# Designing a minibinder for a bacterial YdhG-like protein

The surface this minibinder covers on its target, a bacterial YdhG-like domain-containing protein, spans several strands, their surrounding loops and a helix near the end of the chain. It mixes aromatic and methionine side chains with lysines and arginines.

Target sequence: MVSSAAATPDEYLSELPADRAEVLRAIRRVVLDHLPPGYEEGMEFGMISYHVPLERFPDTYNGRPLGYVALAAQKRHVSIYLMGVYDEEVQREFADQWRATGRKLDMGKACVRVRELDDVALDVLGDWVARWPVDDFITAYRAGRERS

Starting binder: MTKEEFERYPSMGFAVLLEQSLDALVDAVGDPSLISEERVFEKLVPIIDEIVEAMKKGEAGTFKFPYETKDGELLTVFINLDEKGNVVITAKR

This is the structural model for those sequences.
Amino acid sequence: MVSSAAATPDEYLSELPADRAEVLRAIRRVVLDHLPPGYEEGMEFGMISYHVPLERFPDTYNGRPLGYVALAAQKRHVSIYLMGVYDEEVQREFADQWRATGRKLDMGKACVRVRELDDVALDVLGDWVARWPVDDFITAYRAGRERS
Amino acid sequence: MTKEEFERYPSMGFAVLLEQSLDALVDAVGDPSLISEERVFEKLVPIIDEIVEAMKKGEAGTFKFPYETKDGELLTVFINLDEKGNVVITAKR
Repeated sequence: MVSSAAATPDEYLSELPADRAEVLRAIRRVVLDHLPPGYEEGMEFGMISYHVPLERFPDTYNGRPLGYVALAAQKRHVSIYLMGVYDEEVQREFADQWRATGRKLDMGKACVRVRELDDVALDVLGDWVARWPVDDFITAYRAGRERS
Repeated sequence: MTKEEFERYPSMGFAVLLEQSLDALVDAVGDPSLISEERVFEKLVPIIDEIVEAMKKGEAGTFKFPYETKDGELLTVFINLDEKGNVVITAKR
């Protein structure tokens, strides 16, 4: 398990082996190209993070910016965290679209795991990154938290 | 955080703790088929509130939980939190 003290995504990527950085840069480009307005890119938890700034929505579970997407290099794979797809019905829809591209999906409760760029359904990833404008994501988060 | 709360609105922080605990266990054991995500989740739930409180206070800390693989190997997962909220997770026999 690799944890990073990097202050920026560019620093983080510069710390990685070239082949791993290449995969993450390609995924990062897709995320940035599809990210709705209002999310910010930065570093959280030692990973590249796309989140709602605290100025916009401070009432989060752990006092950190509300995380929407995150990217991390692990020892043997890249992790893509998609916080919009943790509802069971939503996750099934995501999985069906991914598998329809002919790719296997390695996903648990926390993230999608990929080993190389060809594993990634990039168009599906982009579509799902675009799926929740900031206000929609905040609304879903509040609703889930209140039902608890 | 309860299991039901996580399943309805998982925070990024909890998702990271879960995934990195899984990675640490797989690294220690070598065979992912011996590690159950659901069981790791169940072991993480009782300690999540104290980890979250430390994160909110900007406090470093070490937290741990035991894990038994499907074939009976016993490990301890260690969660080391720094003052910036970064975590390093390892698993040891």

All structures and binding outcomes here are predicted from computer models of the complex, not measured. Each design adds mutations to the best binder so far, called the parent. Mutations are always in the binder, and the residues they contact belong to the target.

## Ser11Asp, Glu19Asp and Asp23Arg

What happens when charges are rearranged? Binder Ser11 grazes target Tyr61 and Met83, Glu19 rests on Tyr81 and Cys111 and forms a salt bridge with Arg113, and Asp23 touches Met1 and Gln74.

Prediction: The design is level with the parent, which stays. Asp11 rests on Tyr61, and Arg23 meets His77, close to the like-charged Arg113. Asp19 keeps the salt bridge and hydrogen-bonds to Ser79 and Tyr81, suggesting that a shorter acid can serve here.

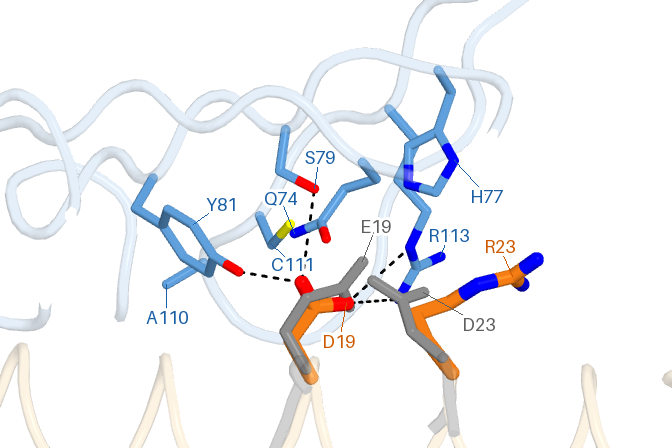
Glu19Asp and Asp23Arg near target His77, Tyr81 and Arg113, with old side chains gray, new ones orange and target residues blue. Here and below, any dashes link polar atoms that lie close in one sampled model; a bond that most other predictions lack is treated as absent in the text.

## Ala15Asp, Gln20Glu and Ile48Pro

How do two acids and a proline fare? Binder Ala15 sits against target Tyr81, Met83 and Ala110. Gln20 brushes several residues, including Gln74, and Ile48 grazes Tyr61.

Prediction: This design comes out far behind. Asp15 hydrogen-bonds to Tyr86 and Glu20 to Gln74, but binder Met12 loses Phe45 and Tyr81. Burying a charge at position 15 may be costly, and Pro48 may distort its helix.

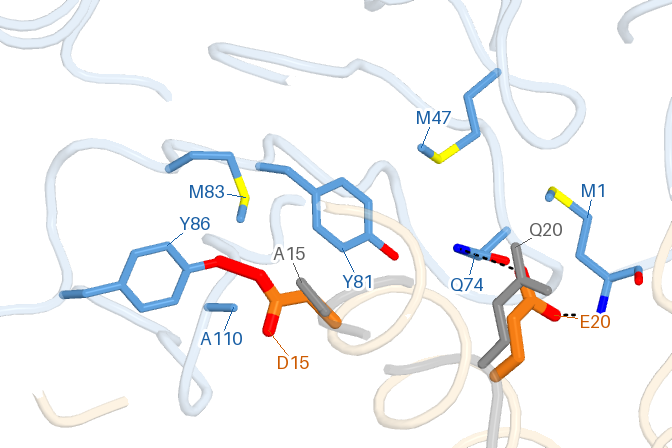
Ala15Asp and Gln20Glu among target Gln74, Tyr81, Met83 and Tyr86.

## Glu7Leu, Arg8Pro and Val16Pro

What do a leucine and two helical prolines do? Binder Glu7 pairs with target Lys109, Arg8 leans on Arg147, and Val16 nestles against Phe45, Met47 and Tyr81.

Prediction: The parent stays far ahead. Leu7 loses the salt bridge, Pro8 has no lasting contact, and Pro16 keeps only Met47. Binder Met12 also loses Val69 and Tyr81. Proline cannot donate a backbone hydrogen bond, so disturbed helices are a plausible cause.

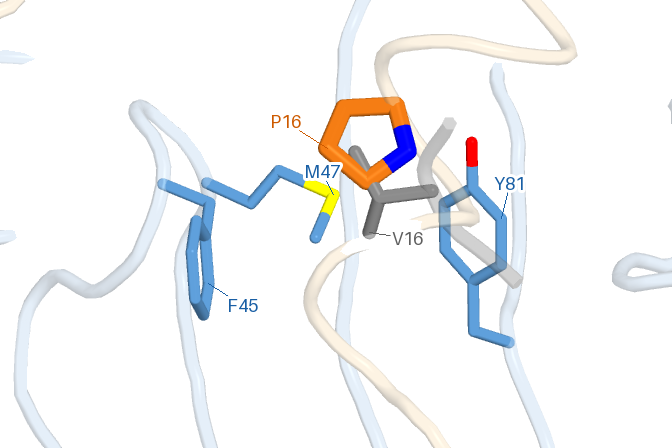
Val16Pro beside target Phe45, Met47 and Tyr81.

## Glu5Asn, Phe41Tyr and Lys56Leu

Does side-chain identity matter at these contacts? Binder Glu5 touches target Ser148, Phe41 lies against Lys109, and Lys56 against Asn62.

Prediction: Neither design pulls ahead, so the parent remains. All three replacements keep their partners, and Asn5 adds a hydrogen bond to Ser148. Hydrogen bonds elsewhere are both gained and lost, perhaps cancelling out.

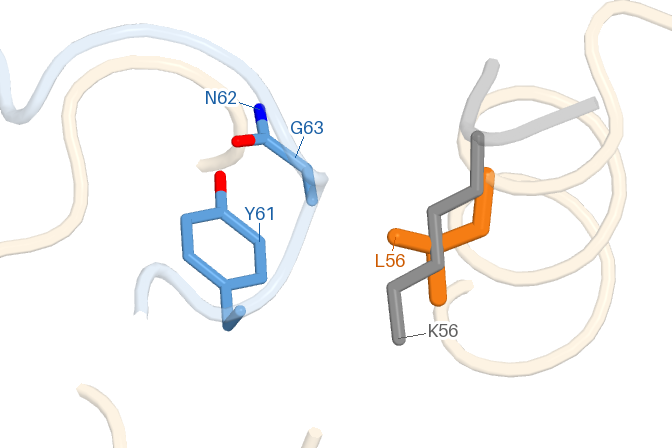
Lys56Leu next to target Tyr61, Asn62 and Gly63.

## Gln20Asp, Leu22Asp and Phe41Leu

What follows from two aspartates and the removal of a ring? Binder Gln20 makes only glancing contacts, Leu22 skims target Arg113, and Phe41 rests on Lys109.

Prediction: The result is about even, and the parent is kept. Asp20 touches Met1, while Leu41 hardly reaches Lys109. Asp22 finds no steady partner, so an acid near an arginine does not guarantee a salt bridge.

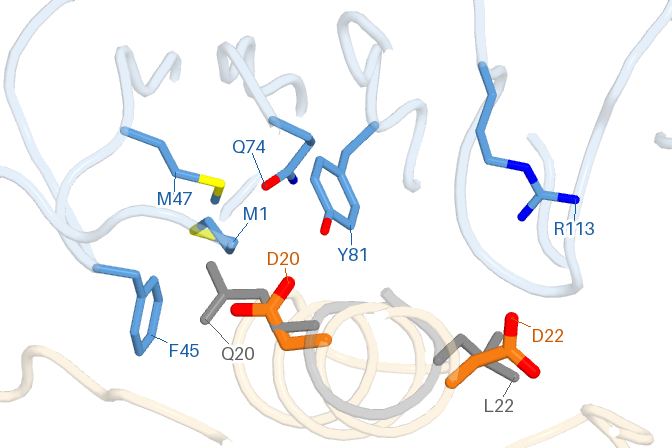
Gln20Asp and Leu22Asp with target Met1, Gln74 and Arg113.

## Phe6Tyr, Pro10Gln and Ala24Val

How do a hydroxyl, an amide and extra bulk affect the fit? Binder Phe6 has no stable target contact, Pro10 sits on Met83, and Ala24 grazes Met1.

Prediction: Little changes, and the parent stands. Gln10 rests on Tyr86 instead of Met83, possibly a fair exchange. Tyr6 and Val24 make no lasting contact.

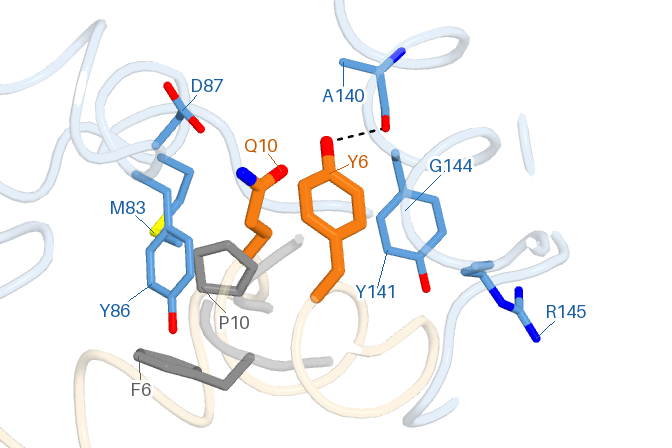
Pro10Gln and Phe6Tyr near target Met83, Tyr86 and Tyr141.

## Leu22Arg, Glu38Asp and Val88Glu

What do two new charges and a shorter acid bring? Binder Leu22 skims target Arg113, Glu38 forms a salt bridge with Lys109, and Val88 just reaches Ser3.

Prediction: This design comes out ahead and becomes the parent, carrying all three mutations forward. Arg22 lies against Arg113, Asp38 keeps the bridge, and Glu88 has no steady partner. Binder Asp23 gains a hydrogen bond to His77. Arginines can stack despite their like charges, which may help, but no single mutation can be credited.

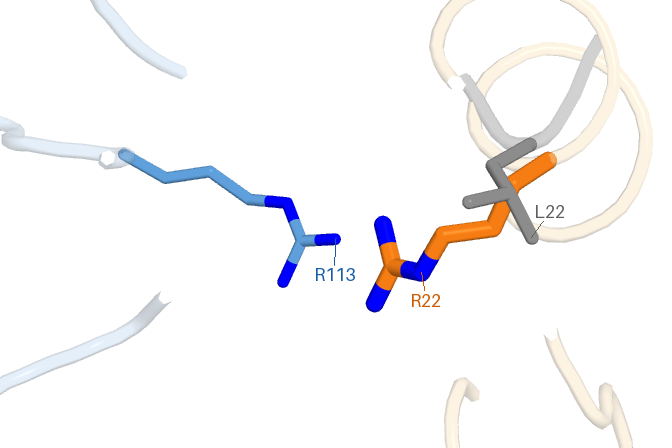
Leu22Arg beside target Arg113.

## Phe6Tyr, Glu7Leu and Asp27Glu

What does a longer acid do alongside two changes in the first helix? Binder Phe6 lacks a steady partner, the Glu7 backbone hydrogen-bonds to target Ser148, and Asp27 pairs with Arg76.

Prediction: It ties with the parent, which is retained. Glu27 bridges to both Lys75 and Arg76, Leu7 merely brushes Tyr86, and Tyr6 stays free. The extra bridge may be too exposed to water to add much.

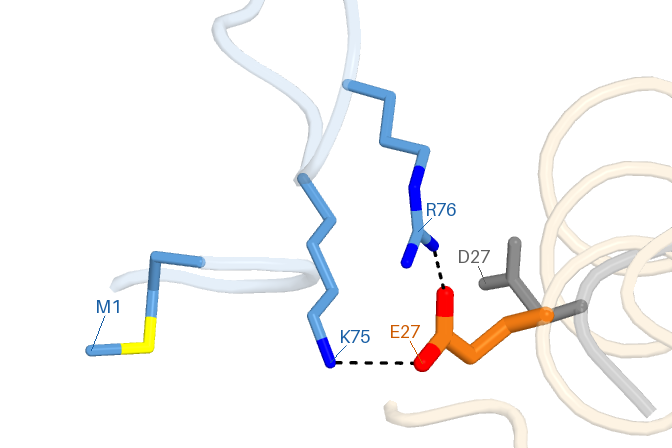
Asp27Glu with target Lys75 and Arg76.

## Phe6Arg, Asp23Ser and Lys56Ser

How do an arginine and two serines compare? Binder Phe6 has no regular contact, Asp23 hydrogen-bonds to target His77, and Lys56 touches Asn62 and bonds to the Tyr61 backbone.

Prediction: The two finish about level, leaving the parent in place. Arg6 meets Tyr86 near the like-charged Arg147, and Ser56 makes a backbone hydrogen bond with Asn62. Ser23 loses the His77 bond, but binder Glu19 picks one up, perhaps compensating.

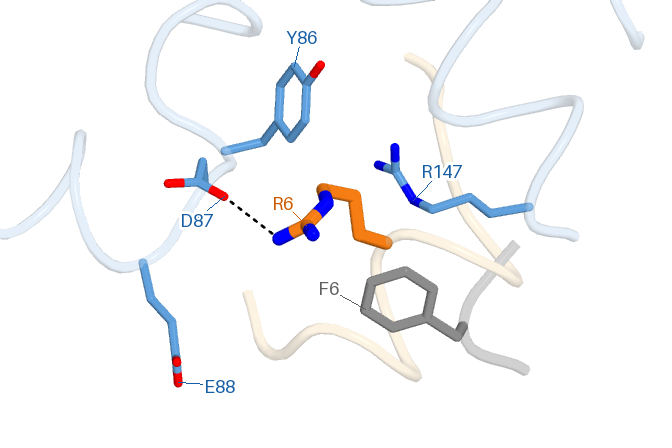
Phe6Arg near target Tyr86 and Arg147, with the old binder laid onto the new pose.

## Phe6Arg, Glu19Lys and Phe41Ala

What if a charge is reversed while two rings are removed? Binder Phe6 is unengaged, Glu19 forms its salt bridge with target Arg113, and Phe41 rests on Lys109.

Prediction: The design falls behind. Lys19 hydrogen-bonds to His77 and Ser79 but sets a positive charge beside Arg113. Ala41 loses Lys109, and the Arg6 backbone bonds to Tyr86. Since Arg6 was tolerated before, the charge reversal is a likelier cause, possibly with the trimmed position 41.

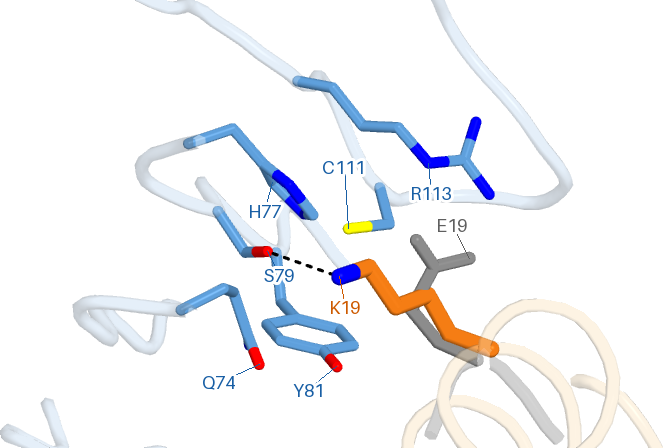
Glu19Lys among target His77, Ser79, Tyr81 and Arg113.

## Met12Gln, Arg22Gln and Asn86Tyr

What comes of two glutamines and a tyrosine? Binder Met12 is surrounded by target Phe45, Gly67, Val69, Ala70, Tyr81 and Met83. Arg22 lies on Arg113, and Asn86 hydrogen-bonds to the Gly46 backbone.

Prediction: It trails the parent by a wide margin. Gln12 bonds to Ser49 and the Val69 backbone but loses both aromatic partners. Gln22 hardly reaches Arg113, and Tyr86 of the binder trades its hydrogen bond for packing around Phe45. A polar amide probably suits the largely nonpolar pocket at position 12 poorly.

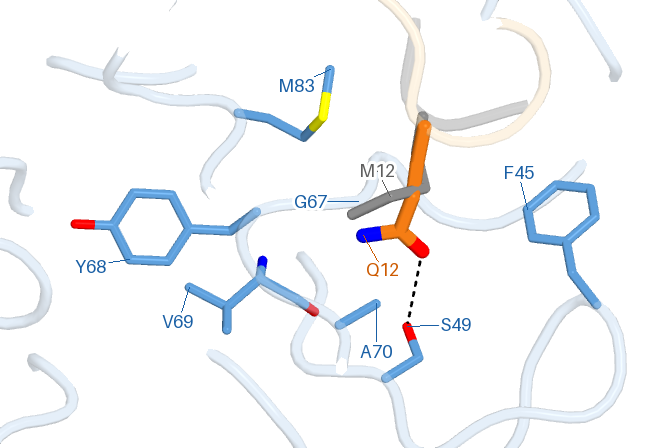
Met12Gln among target Phe45, Ser49, Val69 and Met83.

## Lys3Leu, Phe6Leu and Ile89Val

Do residues away from the contacts matter? Binder Lys3, Phe6 and Ile89 all lack steady target partners.

Prediction: There is no clear difference, and the parent carries on. Leu3 stays free, the Leu6 backbone bonds to target Tyr86, and Val89 grazes Met1. Such slight involvement fits the unchanged result.

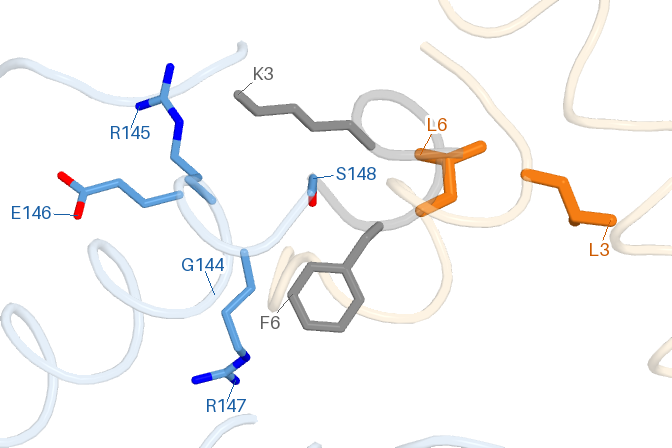
Phe6Leu and Lys3Leu near target Arg145, Arg147 and Ser148.

## Tyr9Phe, Asp23Asn and Ile89Gly

What happens when a hydroxyl, a charge and a side chain are removed? In this parent, binder Tyr9 and Ile89 have no consistent contact, while Asp23 hydrogen-bonds to target His77.

Prediction: The parent holds its place in a draw. Phe9 lies against Tyr141, Gly144 and Arg145, as Tyr9 did at the start. Gly89 stays free. Asn23 loses the His77 bond, again suggesting that position 23 need not supply it.

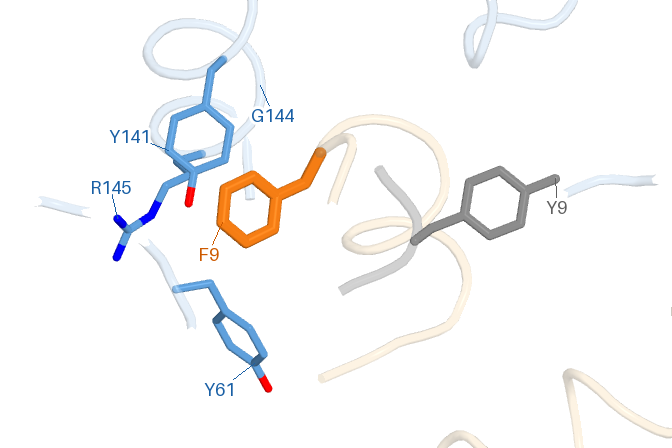
Tyr9Phe beside target Tyr141, Gly144 and Arg145, with the old binder laid onto the new pose.

## Glu7Phe, Val16Lys and Val26Thr

How are a ring, a lysine and a threonine received? The binder Glu7 backbone bonds to target Ser148, Val16 sits against Met47 and Tyr81, and Val26 skims Arg76.

Prediction: This design lands far behind. Phe7 touches Tyr86 and Gly144, and Thr26 has no lasting contact. Lys16 bonds to the Phe45 backbone but loses Tyr81, as Pro16 did. Its charge is probably unwelcome on this nonpolar patch.

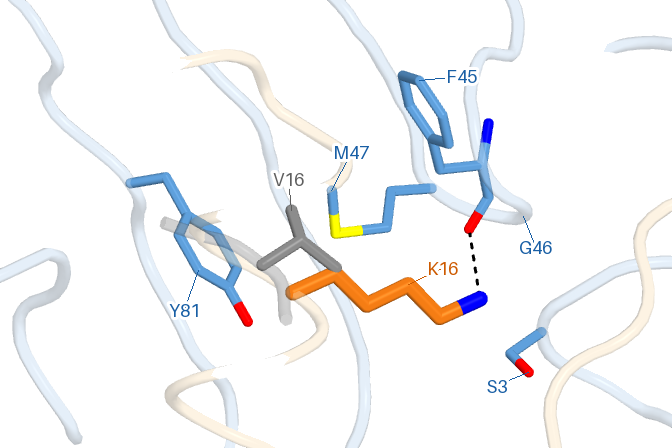
Val16Lys with target Phe45, Met47 and Tyr81.

## Lys3Arg, Met12Pro and Gln20Arg

What do two arginines and a proline change? Binder Lys3 is free, Met12 fills its pocket between target Phe45, Tyr81 and Met83, and Gln20 brushes Met47, Gln74 and Tyr81.

Prediction: The parent comes out far ahead. Arg3 stays free and Arg20 reaches Met1 and Met47, while Pro12 keeps only Gly67 and Met83. Like Gln12, it loses both aromatic partners, supporting the inference that this pocket needs a long nonpolar side chain.

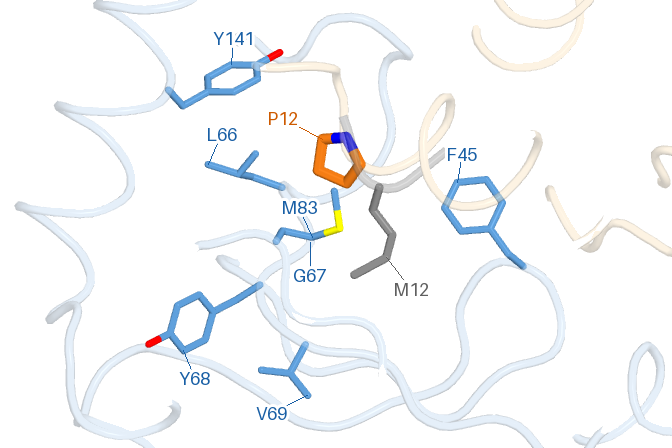
Met12Pro among target Phe45, Gly67, Val69 and Met83.

## Gln20Ile, Met55Trp and Ile89Ala

How does redistributing nonpolar bulk work out? Binder Gln20 grazes target Met47, Gln74 and Tyr81, Met55 rests on Phe45, and Ile89 has no steady partner.

Prediction: The design moves ahead, and all three mutations pass into the new parent. Trp55 spans Phe45 and Asn62, while Ile20 and Ala89 make little or no contact. Binder Met12 gains Tyr68, Val16 regains Phe45, and Glu19 bonds to His77. Snugger packing may explain the gain, though the mutations are not tested separately.

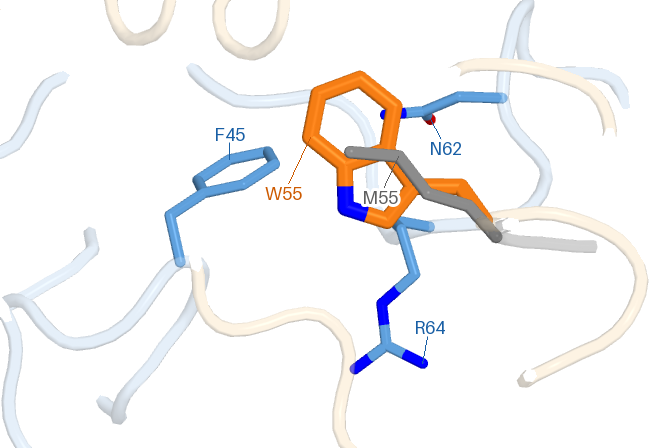
Met55Trp near target Phe45, Asn62 and Arg64.

## Arg8Tyr, Val52Trp and Trp55Leu

What if the aromatic rings are placed differently? Binder Arg8 leans on target Arg147, Val52 on Tyr61 and Asn62, and Trp55 on Phe45 and Asn62.

Prediction: It comes out even, so the parent is kept. Tyr8 touches Gly144 and Arg147, Trp52 keeps valine's partners, and Leu55 meets Asn62 and Arg64. Tryptophan at position 55 therefore seems replaceable, at least in this company.

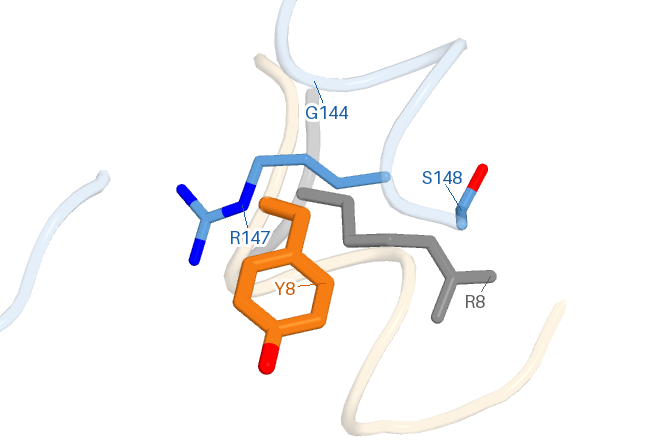
Arg8Tyr beside target Gly144, Arg147 and Ser148.

## What the target wants from a binder

The best design carries Gln20Ile, Leu22Arg, Glu38Asp, Met55Trp, Val88Glu and Ile89Ala. It comes out ahead of the start in the prediction, with a confidently modelled interface.

Final binder: MTKEEFERYPSMGFAVLLEISRDALVDAVGDPSLISEDRVFEKLVPIIDEIVEAWKKGEAGTFKFPYETKDGELLTVFINLDEKGNVEATAKR

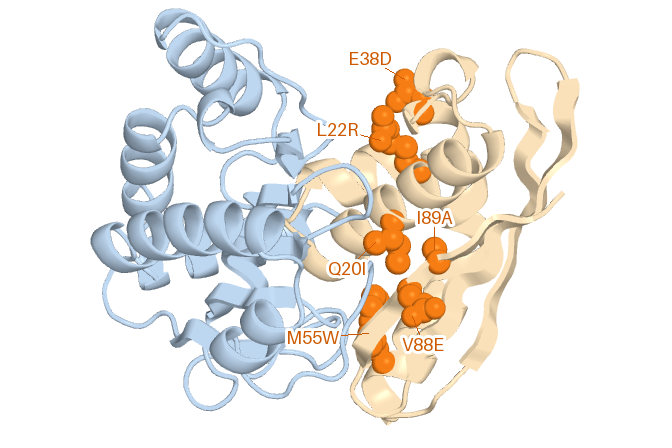
The final complex, with the target pale blue, the binder pale orange and side chains that differ from the start as orange spheres.

The predictions favor an intact second helix laid against target Phe45, Met47, Tyr81 and Met83. It should offer a long nonpolar side chain at binder position 12, a small one at 15 and a compact hydrophobic one at 16. Every design altering these falls far behind, although always with other mutations present.

Beside that core, they favor an acid at binder position 19 for target Arg113. The best design also has arginine at 22, an acid at 38 and a ring at 41 facing target Lys109, and a bulky nonpolar residue at 55 near Asn62. Binder positions 6, 23, 56 and 89 appear permissive.

The changes to avoid are prolines within the helices, polar or charged groups in the nonpolar core, and a positive charge at position 19. In these models, new hydrogen bonds do not make up for lost core packing.